How does a small helical protein grip a surface where exposed hydrophobic side chains lie among arginines and open backbone groups? It has to cover the greasy parts without leaving the polar ones short of partners. That is the problem posed by this patch of loops and strands on dihydrodipicolinate reductase from Rhodobacterales, and the candidate is a minibinder of 67 residues.

Target sequence: MKFILFFLFMLIAIKAFSNEKFDKISNEMDFLEIVDGHTLSRPLIKLVVQNDGSITGKAAFRAVNGNWSWDNQLFCRTLFWGERDLGLNCQLVEYNGEIIRFTADEGTGAFADFTIEKN

Starting binder sequence: MVYTEADVEEAAKKLAKWFKKNKPEAPKGLTDEQRLQFARFYLENIPRGLSPEESLAAFRREVLAAQ

Folding the sequences together gives this model.
């Protein structure tokens, strides 16, 4: 009995640790429930994604400004980093209850993870 | 763009705090000078969208290994 219980505990721990349990965010309402009124944060980057379709913040000591829309299950945004136009990119959004993940190029590119700072 | 020494030092402090909390083993072996070089690399490569850990791996590969 103790050996079986130890084995089950190991399996549960491995699953919980290895998967992170990211869920796809497929619609705008679920996305806004996560981000609206909050700050998305990572080192030297703080962004606010507002329900009016704006993005504001700072990255590496420069202002970030842009716009977003939800299109075809993707977060599509334009950004200026200072005066540099970073262009349009549509991104897959995932969330695990703590970390929000944006994956560039419709989910095929690099991903960026942000923590949620409640305002 | 040219970052000031103060910008690089602030970046280094924020990166060190992040690594201490999230991945404390990853930056081991860097000298104090290399930690400042890494902070400058992170700032200059912000548009690449790399995580701090991915950025450190890129720094080791692209800067330290090339020296």
């Amino acid at each position: 009995m103790k050996f079986i219980l130890f084995f089950l505990f190991m399996l549960i721990a491995i699953k919980a640790f290895s998967n992170e349990k990211f869920d796809k965010i497929s619609n705008e309402m679920d996305f806004l429930e996560i981000v609206d009124g909050h700050t998305l944060s990572r080192p030297l980057i703080k962004l606010v994604v507002q329900n009016d379709g704006s993005i504001t913040g700072k990255a590496a000591f420069r202002a970030v400004n842009g716009n977003w829309s939800w299109d075809n299950q993707l977060f599509c945004r334009t950004l200026f980093w200072g005066e540099r136009d970073l262009g349009l990119n549509c991104q897959l959004v995932e969330y695990n209850g703590e970390i929000i993940r944006f994956t560039a190029d419709e989910g095929t590119g690099a991903f960026a993870d942000f923590t949620i700072e409640k305002n | 763009m040219v970052y000031t020494e103060a910008d690089v030092e602030e970046a280094a402090k924020k990166l060190a705090k992040w690594f201490k909390k999230n991945k404390p083993e990853a930056p081991k072996g860097l000298t104090d000078e290399q930690r400042l070089q890494f902070a400058r690399f992170y700032l200059e490569n912000i548009p690449r969208g790399l995580s701090p850990e991915e950025s450190l791996a890129a720094f080791r590969r692209e800067v330290l290994a090339a020296q």

Every structure and every effect on binding here is a computed prediction, not a measurement. Each variant is made from, and compared with, the best design so far, called the parent. Replacements always refer to the binder.

Q: Is P52A predicted to be a favourable change for binding?

A: It is neutral, and the parent stays. Binder P52, in helix 3, rests against target P43, whereas alanine only grazes it. Since loosening this contact costs nothing evident, it is probably a minor part of the interface.

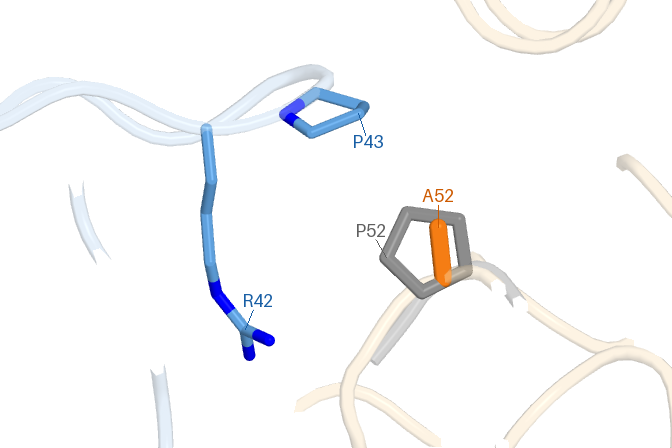
P52A beside target R42 and P43, with the old side chain in gray, the new one in orange and target residues in blue. Only one of the repeated predictions is pictured each time, with dashes for its possible hydrogen bonds; the text counts only contacts that most of the models share.

Q: Relative to the parent, is Y3L modelled as a tighter or a looser binder?

A: Looser, so it is dropped. Y3, in the binder's opening loop, lies against target A60 and F61. The leucine variant cannot be placed reliably, so its contacts are unknown. A plausible reading is that a broad aromatic ring covers this target loop better than a branched aliphatic group.

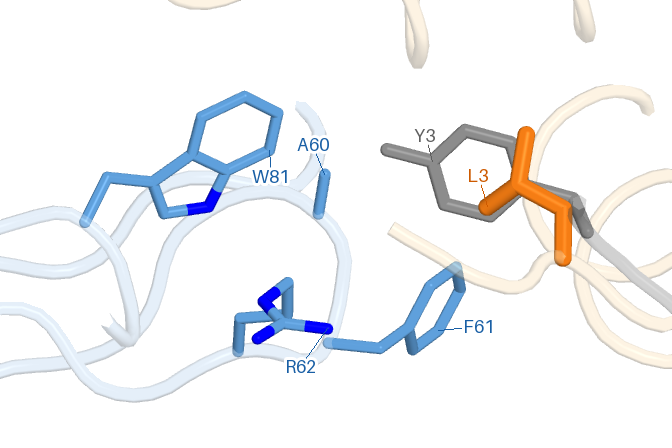
Y3L with target A60, F61, R62 and W81.

Q: Does Y42F do anything to predicted binding?

A: Yes, it weakens it, and tyrosine is kept. Binder Y42, in helix 2, touches target P43 and L44 and hydrogen bonds to the backbone of P43. Phenylalanine keeps the ring but lacks the hydroxyl, and no dependable arrangement emerges. In this parent, a polar group here seems useful.

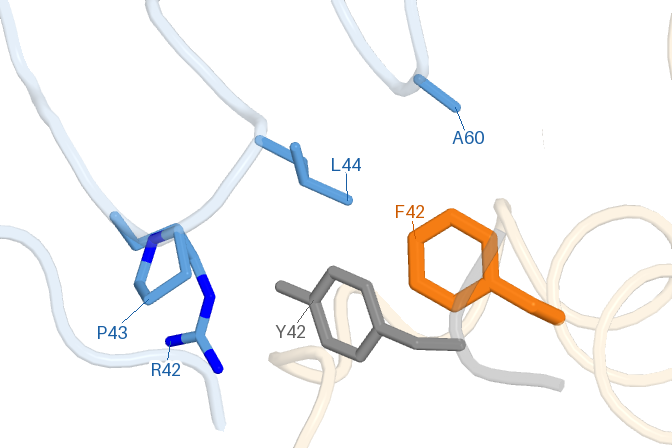
Y42F with target R42, P43, L44 and A60.

Q: Is the binder expected to be worse than the parent after L43F?

A: Yes, it is worse, and leucine stays. Binder L43 reaches from helix 2 to target L44, A60 and F61, spanning two loops. The variant's placement is uncertain, but a larger, rigid ring may fit poorly among those residues.

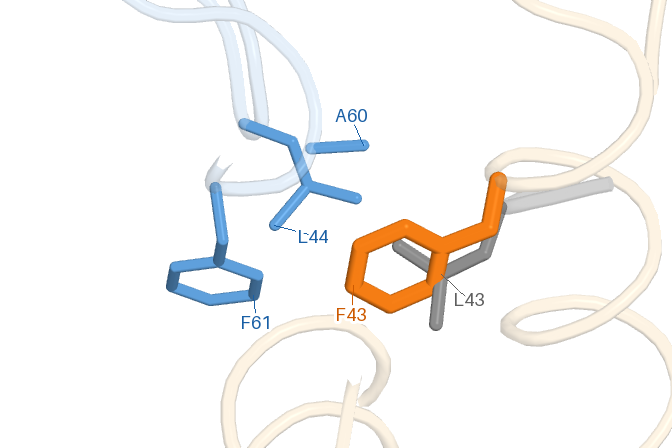
L43F with target L44, A60 and F61.

Q: Does the prediction count I46T as a favourable replacement?

A: Yes, and this variant becomes the parent. In binder helix 2, I46 meets target I45, A60 and W81; threonine keeps A60 and W81 and trades I45 for A59. Elsewhere, binder Y3 gains a hydrogen bond to the target A60 backbone and binder P47 reaches target L86, while binder A11 eases away from target L44. The smaller side chain may let the binder settle differently, so the benefit need not be local.

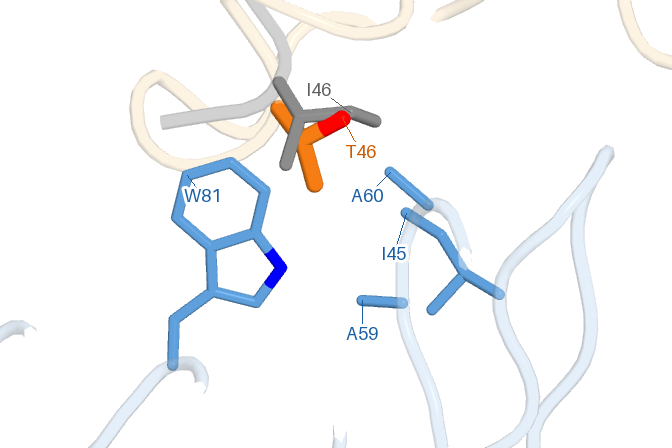
I46T with target I45, A59, A60 and W81.

Q: Does R48Y give tighter or looser computed binding than the parent?

A: Far looser, and it is discarded. Binder R48, in helix 2, has no lasting contact with the target, yet the tyrosine variant has no trustworthy bound structure. The contacts do not explain this loss.

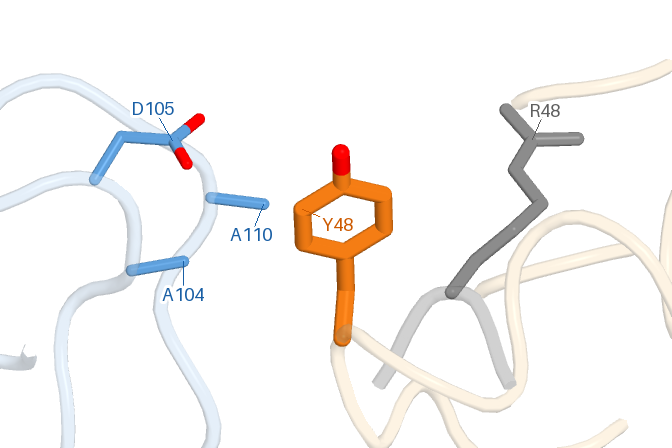
R48Y with target A104, D105 and A110.

Q: Does L43I have any effect on modelled binding?

A: Yes, it weakens it, so the parent stands. Isoleucine matches leucine in size but branches nearer the backbone, and the fit against target L44, A60 and F61 can no longer be assigned with confidence. Taken with L43F, this suggests that the position depends on leucine's shape as well as its hydrophobicity.

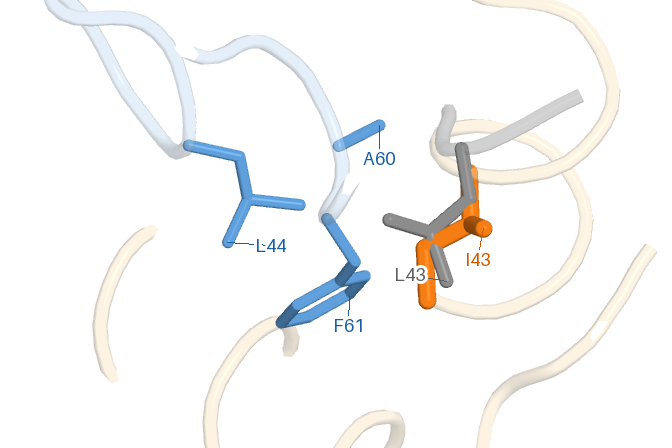
L43I with target L44, A60 and F61.

Q: Is E10D predicted to bind worse than the parent?

A: Yes, it is, and glutamate stays. Binder E10, in helix 1, leans on target F61. Aspartate has the same charge but is a methylene shorter. The variant's geometry is unresolved, though lost reach toward the ring is a reasonable inference.

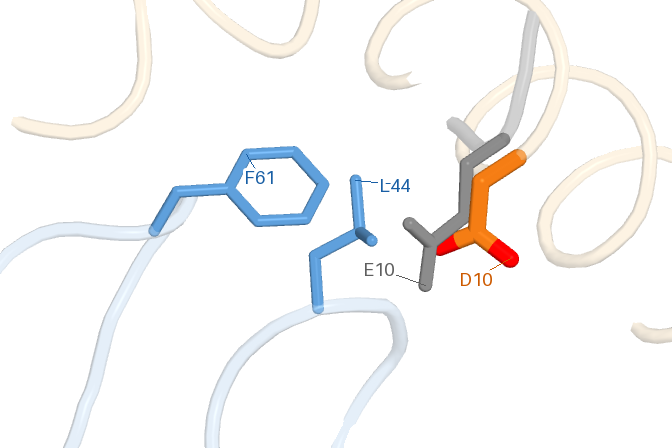
E10D with target L44 and F61.

Q: Is D7M expected to favour binding?

A: No, it is strongly unfavourable and is not kept. Binder D7, a turn earlier in helix 1, also touches target F61. Methionine might seem a natural partner for an aromatic ring, but the variant finds no convincing seat. The acidic group may matter more here than added hydrophobic surface.

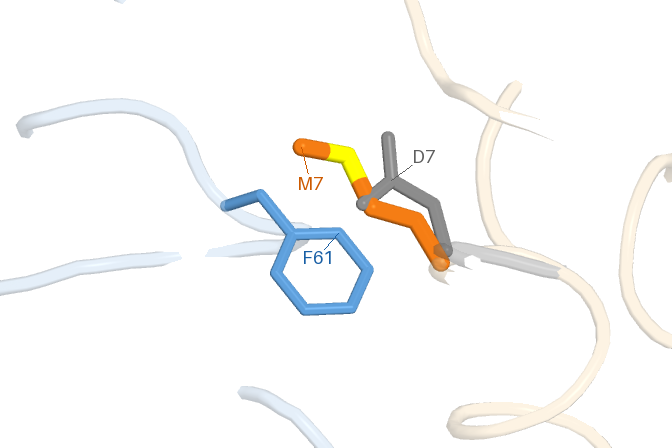
D7M, laid onto the parent's pose, with target F61.

Q: Is D7E computed to bind more tightly or more loosely than the parent?

A: Far more tightly, and it becomes the parent. Glutamate lies against target F61 just as aspartate does, and the only other change is that binder T46 loses target A59. These contacts do not account for so large a gain. Possibly the extra methylene covers the ring better while placing the charge more comfortably.

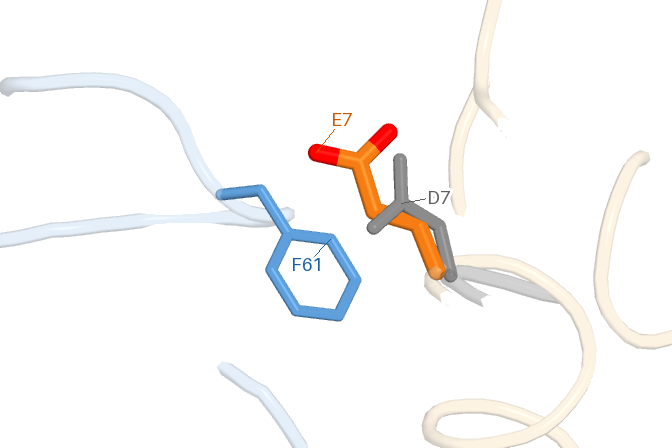
D7E with target F61.

Q: Does Y3V change predicted binding at all?

A: Yes, it weakens it greatly, and tyrosine remains. Valine gives up the contacts with target A60 and F61, including the backbone hydrogen bond, and merely brushes target R62. That arginine gains a hydrogen bond with the binder's V2 backbone and a salt bridge with binder E7, but these do not compensate. As with Y3L, the missing ring is the likely cause.

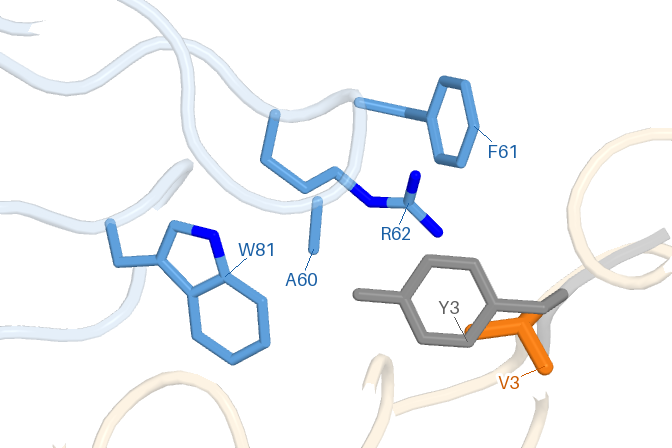
Y3V with target A60, F61, R62 and W81.

Q: Is modelled binding worse after E7W/K14F?

A: Yes, far worse, and neither replacement is kept. In the parent's helix 1, E7 contacts target F61 and K14 contacts target L44. With both charges exchanged for bulky aromatics, the complex is poorly defined. Losing the acid would echo D7M, but the effects cannot be separated.

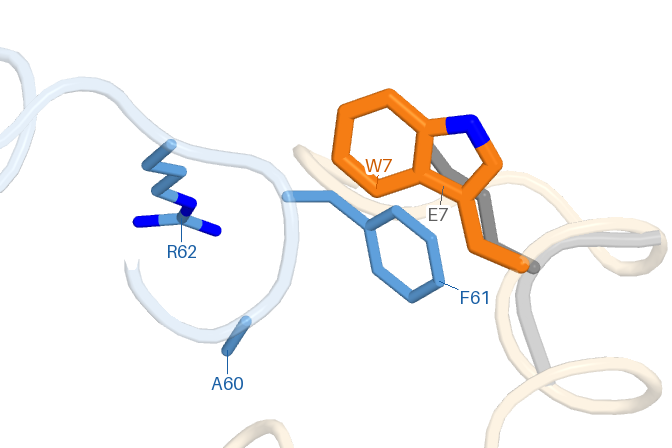
E7W, with the variant laid onto the parent's pose, beside target A60, F61 and R62.

Q: Is Y3F a favourable change in predicted affinity?

A: Yes, and it is carried forward. Phenylalanine loses the hydrogen bond to the target A60 backbone and the contact with F61, lying instead against target A60, R62 and W81. Target R62 also gains a hydrogen bond with the binder's V2 backbone and a salt bridge with binder E7. The same polar links appear with Y3V, so the difference probably lies in having them together with a well-seated ring.

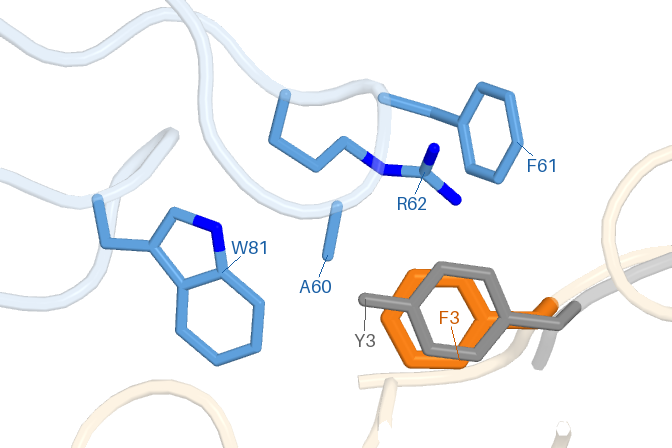
Y3F with target A60, F61, R62 and W81.

Q: Compared with the parent, is P47K/L50W expected to be tighter or looser?

A: Far looser, so the parent stays. Binder P47, late in helix 2, sits against target W81 and L86, while L50 in the following binder loop hydrogen bonds through its backbone to target R42. The variant has no reliable placement. Lysine may be unwelcome near the target's arginines, or tryptophan may disturb the loop; either could be responsible.

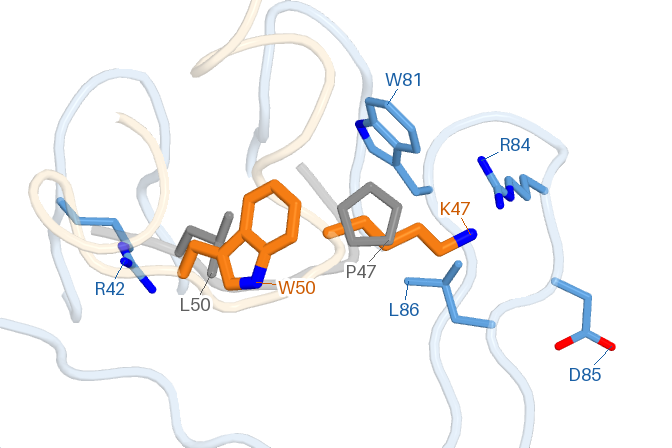
P47K/L50W, laid onto the parent's pose, with target R42, W81, R84, D85 and L86.

Q: Does A11W/P47W make any difference to computed binding?

A: Yes, it weakens it sharply and is dropped. Binder A11, in helix 1, only skims target L44 and F61, and binder P47 contacts target W81 and L86. Where the tryptophans would sit is unclear. Crowding is plausible, since a light contact need not mean spare room, but neither replacement is tested alone.

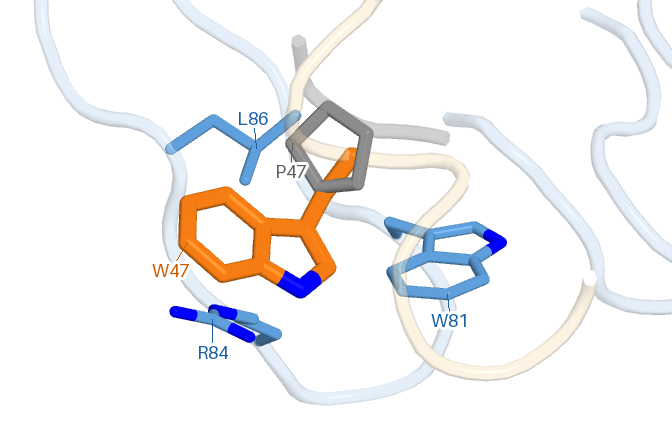
P47W with target W81, R84 and L86.

Q: Is the binder predicted to be worse after T46I?

A: No, it is about the same, and threonine stays. In this parent, either side chain touches target I45, A60 and W81. The earlier advantage of threonine thus appears to depend on context, having faded now that binder positions 3 and 7 have changed.

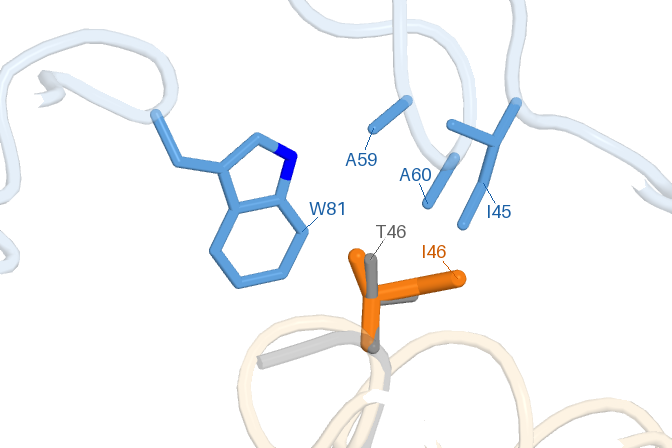
T46I with target I45, A59, A60 and W81.

Q: Is K14V/Y42H favourable for modelled binding?

A: Yes, and both replacements enter the parent. Binder K14 touches target L44, whereas valine covers both P43 and L44. Histidine at binder position 42 loses tyrosine's backbone hydrogen bond and scarcely reaches those target residues. Binder A11 regains target L44, and binder L50 loses its hydrogen bond to target R42. A compact hydrophobic group plausibly suits the proline and leucine of this loop, but neither replacement can be credited alone.

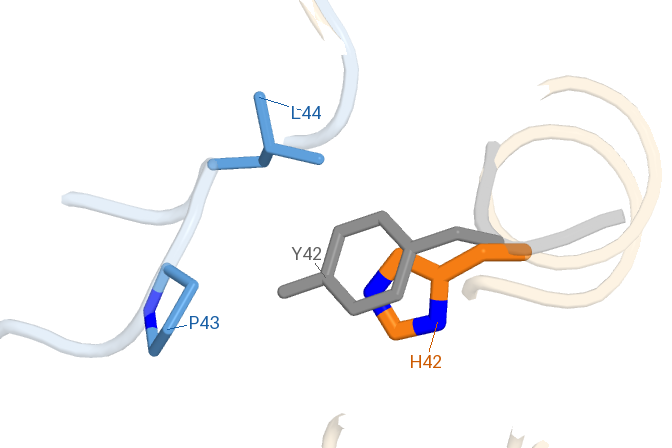
Y42H with target P43 and L44.

Q: Is E7I predicted to be a tighter or a looser binder than the parent?

A: Far looser, and glutamate is retained. Binder E7 both rests on target F61 and pairs with target R62. Isoleucine cannot form that salt bridge, and the variant's position on the target is uncertain. Together with D7M, this points to a need for an acid here.

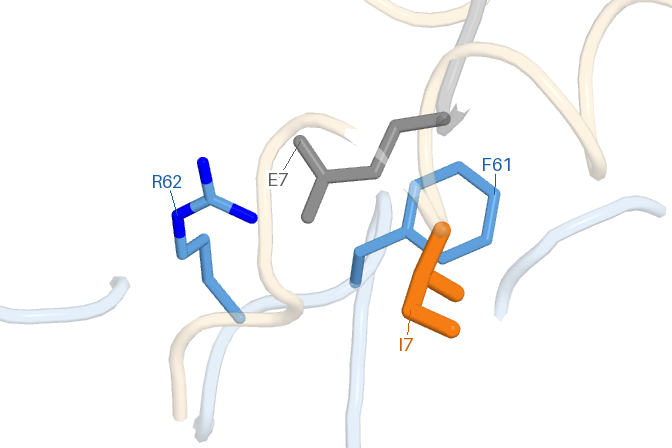
E7I, laid onto the parent's pose, with target F61 and R62.

The best design overall carries Y3F/D7E/K14V/Y42H/I46T. It is predicted to bind far better than the starting design, and its interface is modelled with confidence.

Final binder sequence: MVFTEAEVEEAAKVLAKWFKKNKPEAPKGLTDEQRLQFARFHLENTPRGLSPEESLAAFRREVLAAQ

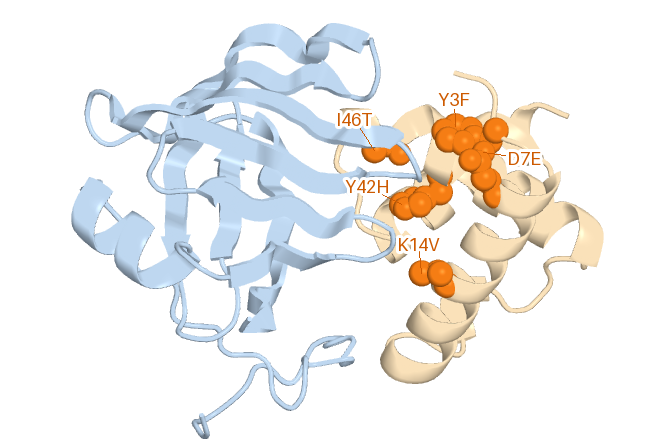
The whole final complex, with the target in pale blue, the binder in pale orange and side chains that differ from the start as orange spheres.

What the predictions favour is close coverage of two target loops, P43 to L44 and A60 to F61, with polar partners for the arginines alongside. The clearest preferences are at binder positions 3 and 7. Position 3 wants an aromatic ring, with phenylalanine the best of those tried, against target A60, R62 and W81. Position 7 wants glutamate, which lies on target F61 and pairs with R62. Target F61 is also covered by binder E10 and L43, where length and shape appear to matter.

Around target P43 and L44, the favoured design presents the nonpolar side chains of A11, V14, W18 and P52, although alanine is tolerated at 52 and V14 is supported only together with H42. Binder position 46 accepts threonine or isoleucine against target A60 and W81, and binder P47 covers target W81 and L86. The binder's backbone supplies hydrogen bonds too, from V2 to target R62 and from G49 to target R42.

The predictions argue against aliphatic residues at binder position 3, hydrophobic residues at 7, a shorter acid at 10, phenylalanine in place of tyrosine at 42, and reshaping L43. They also disfavour every tested pair that adds bulky aromatics, as well as tyrosine at 48, even though the arginine it replaces makes no steady contact with the target.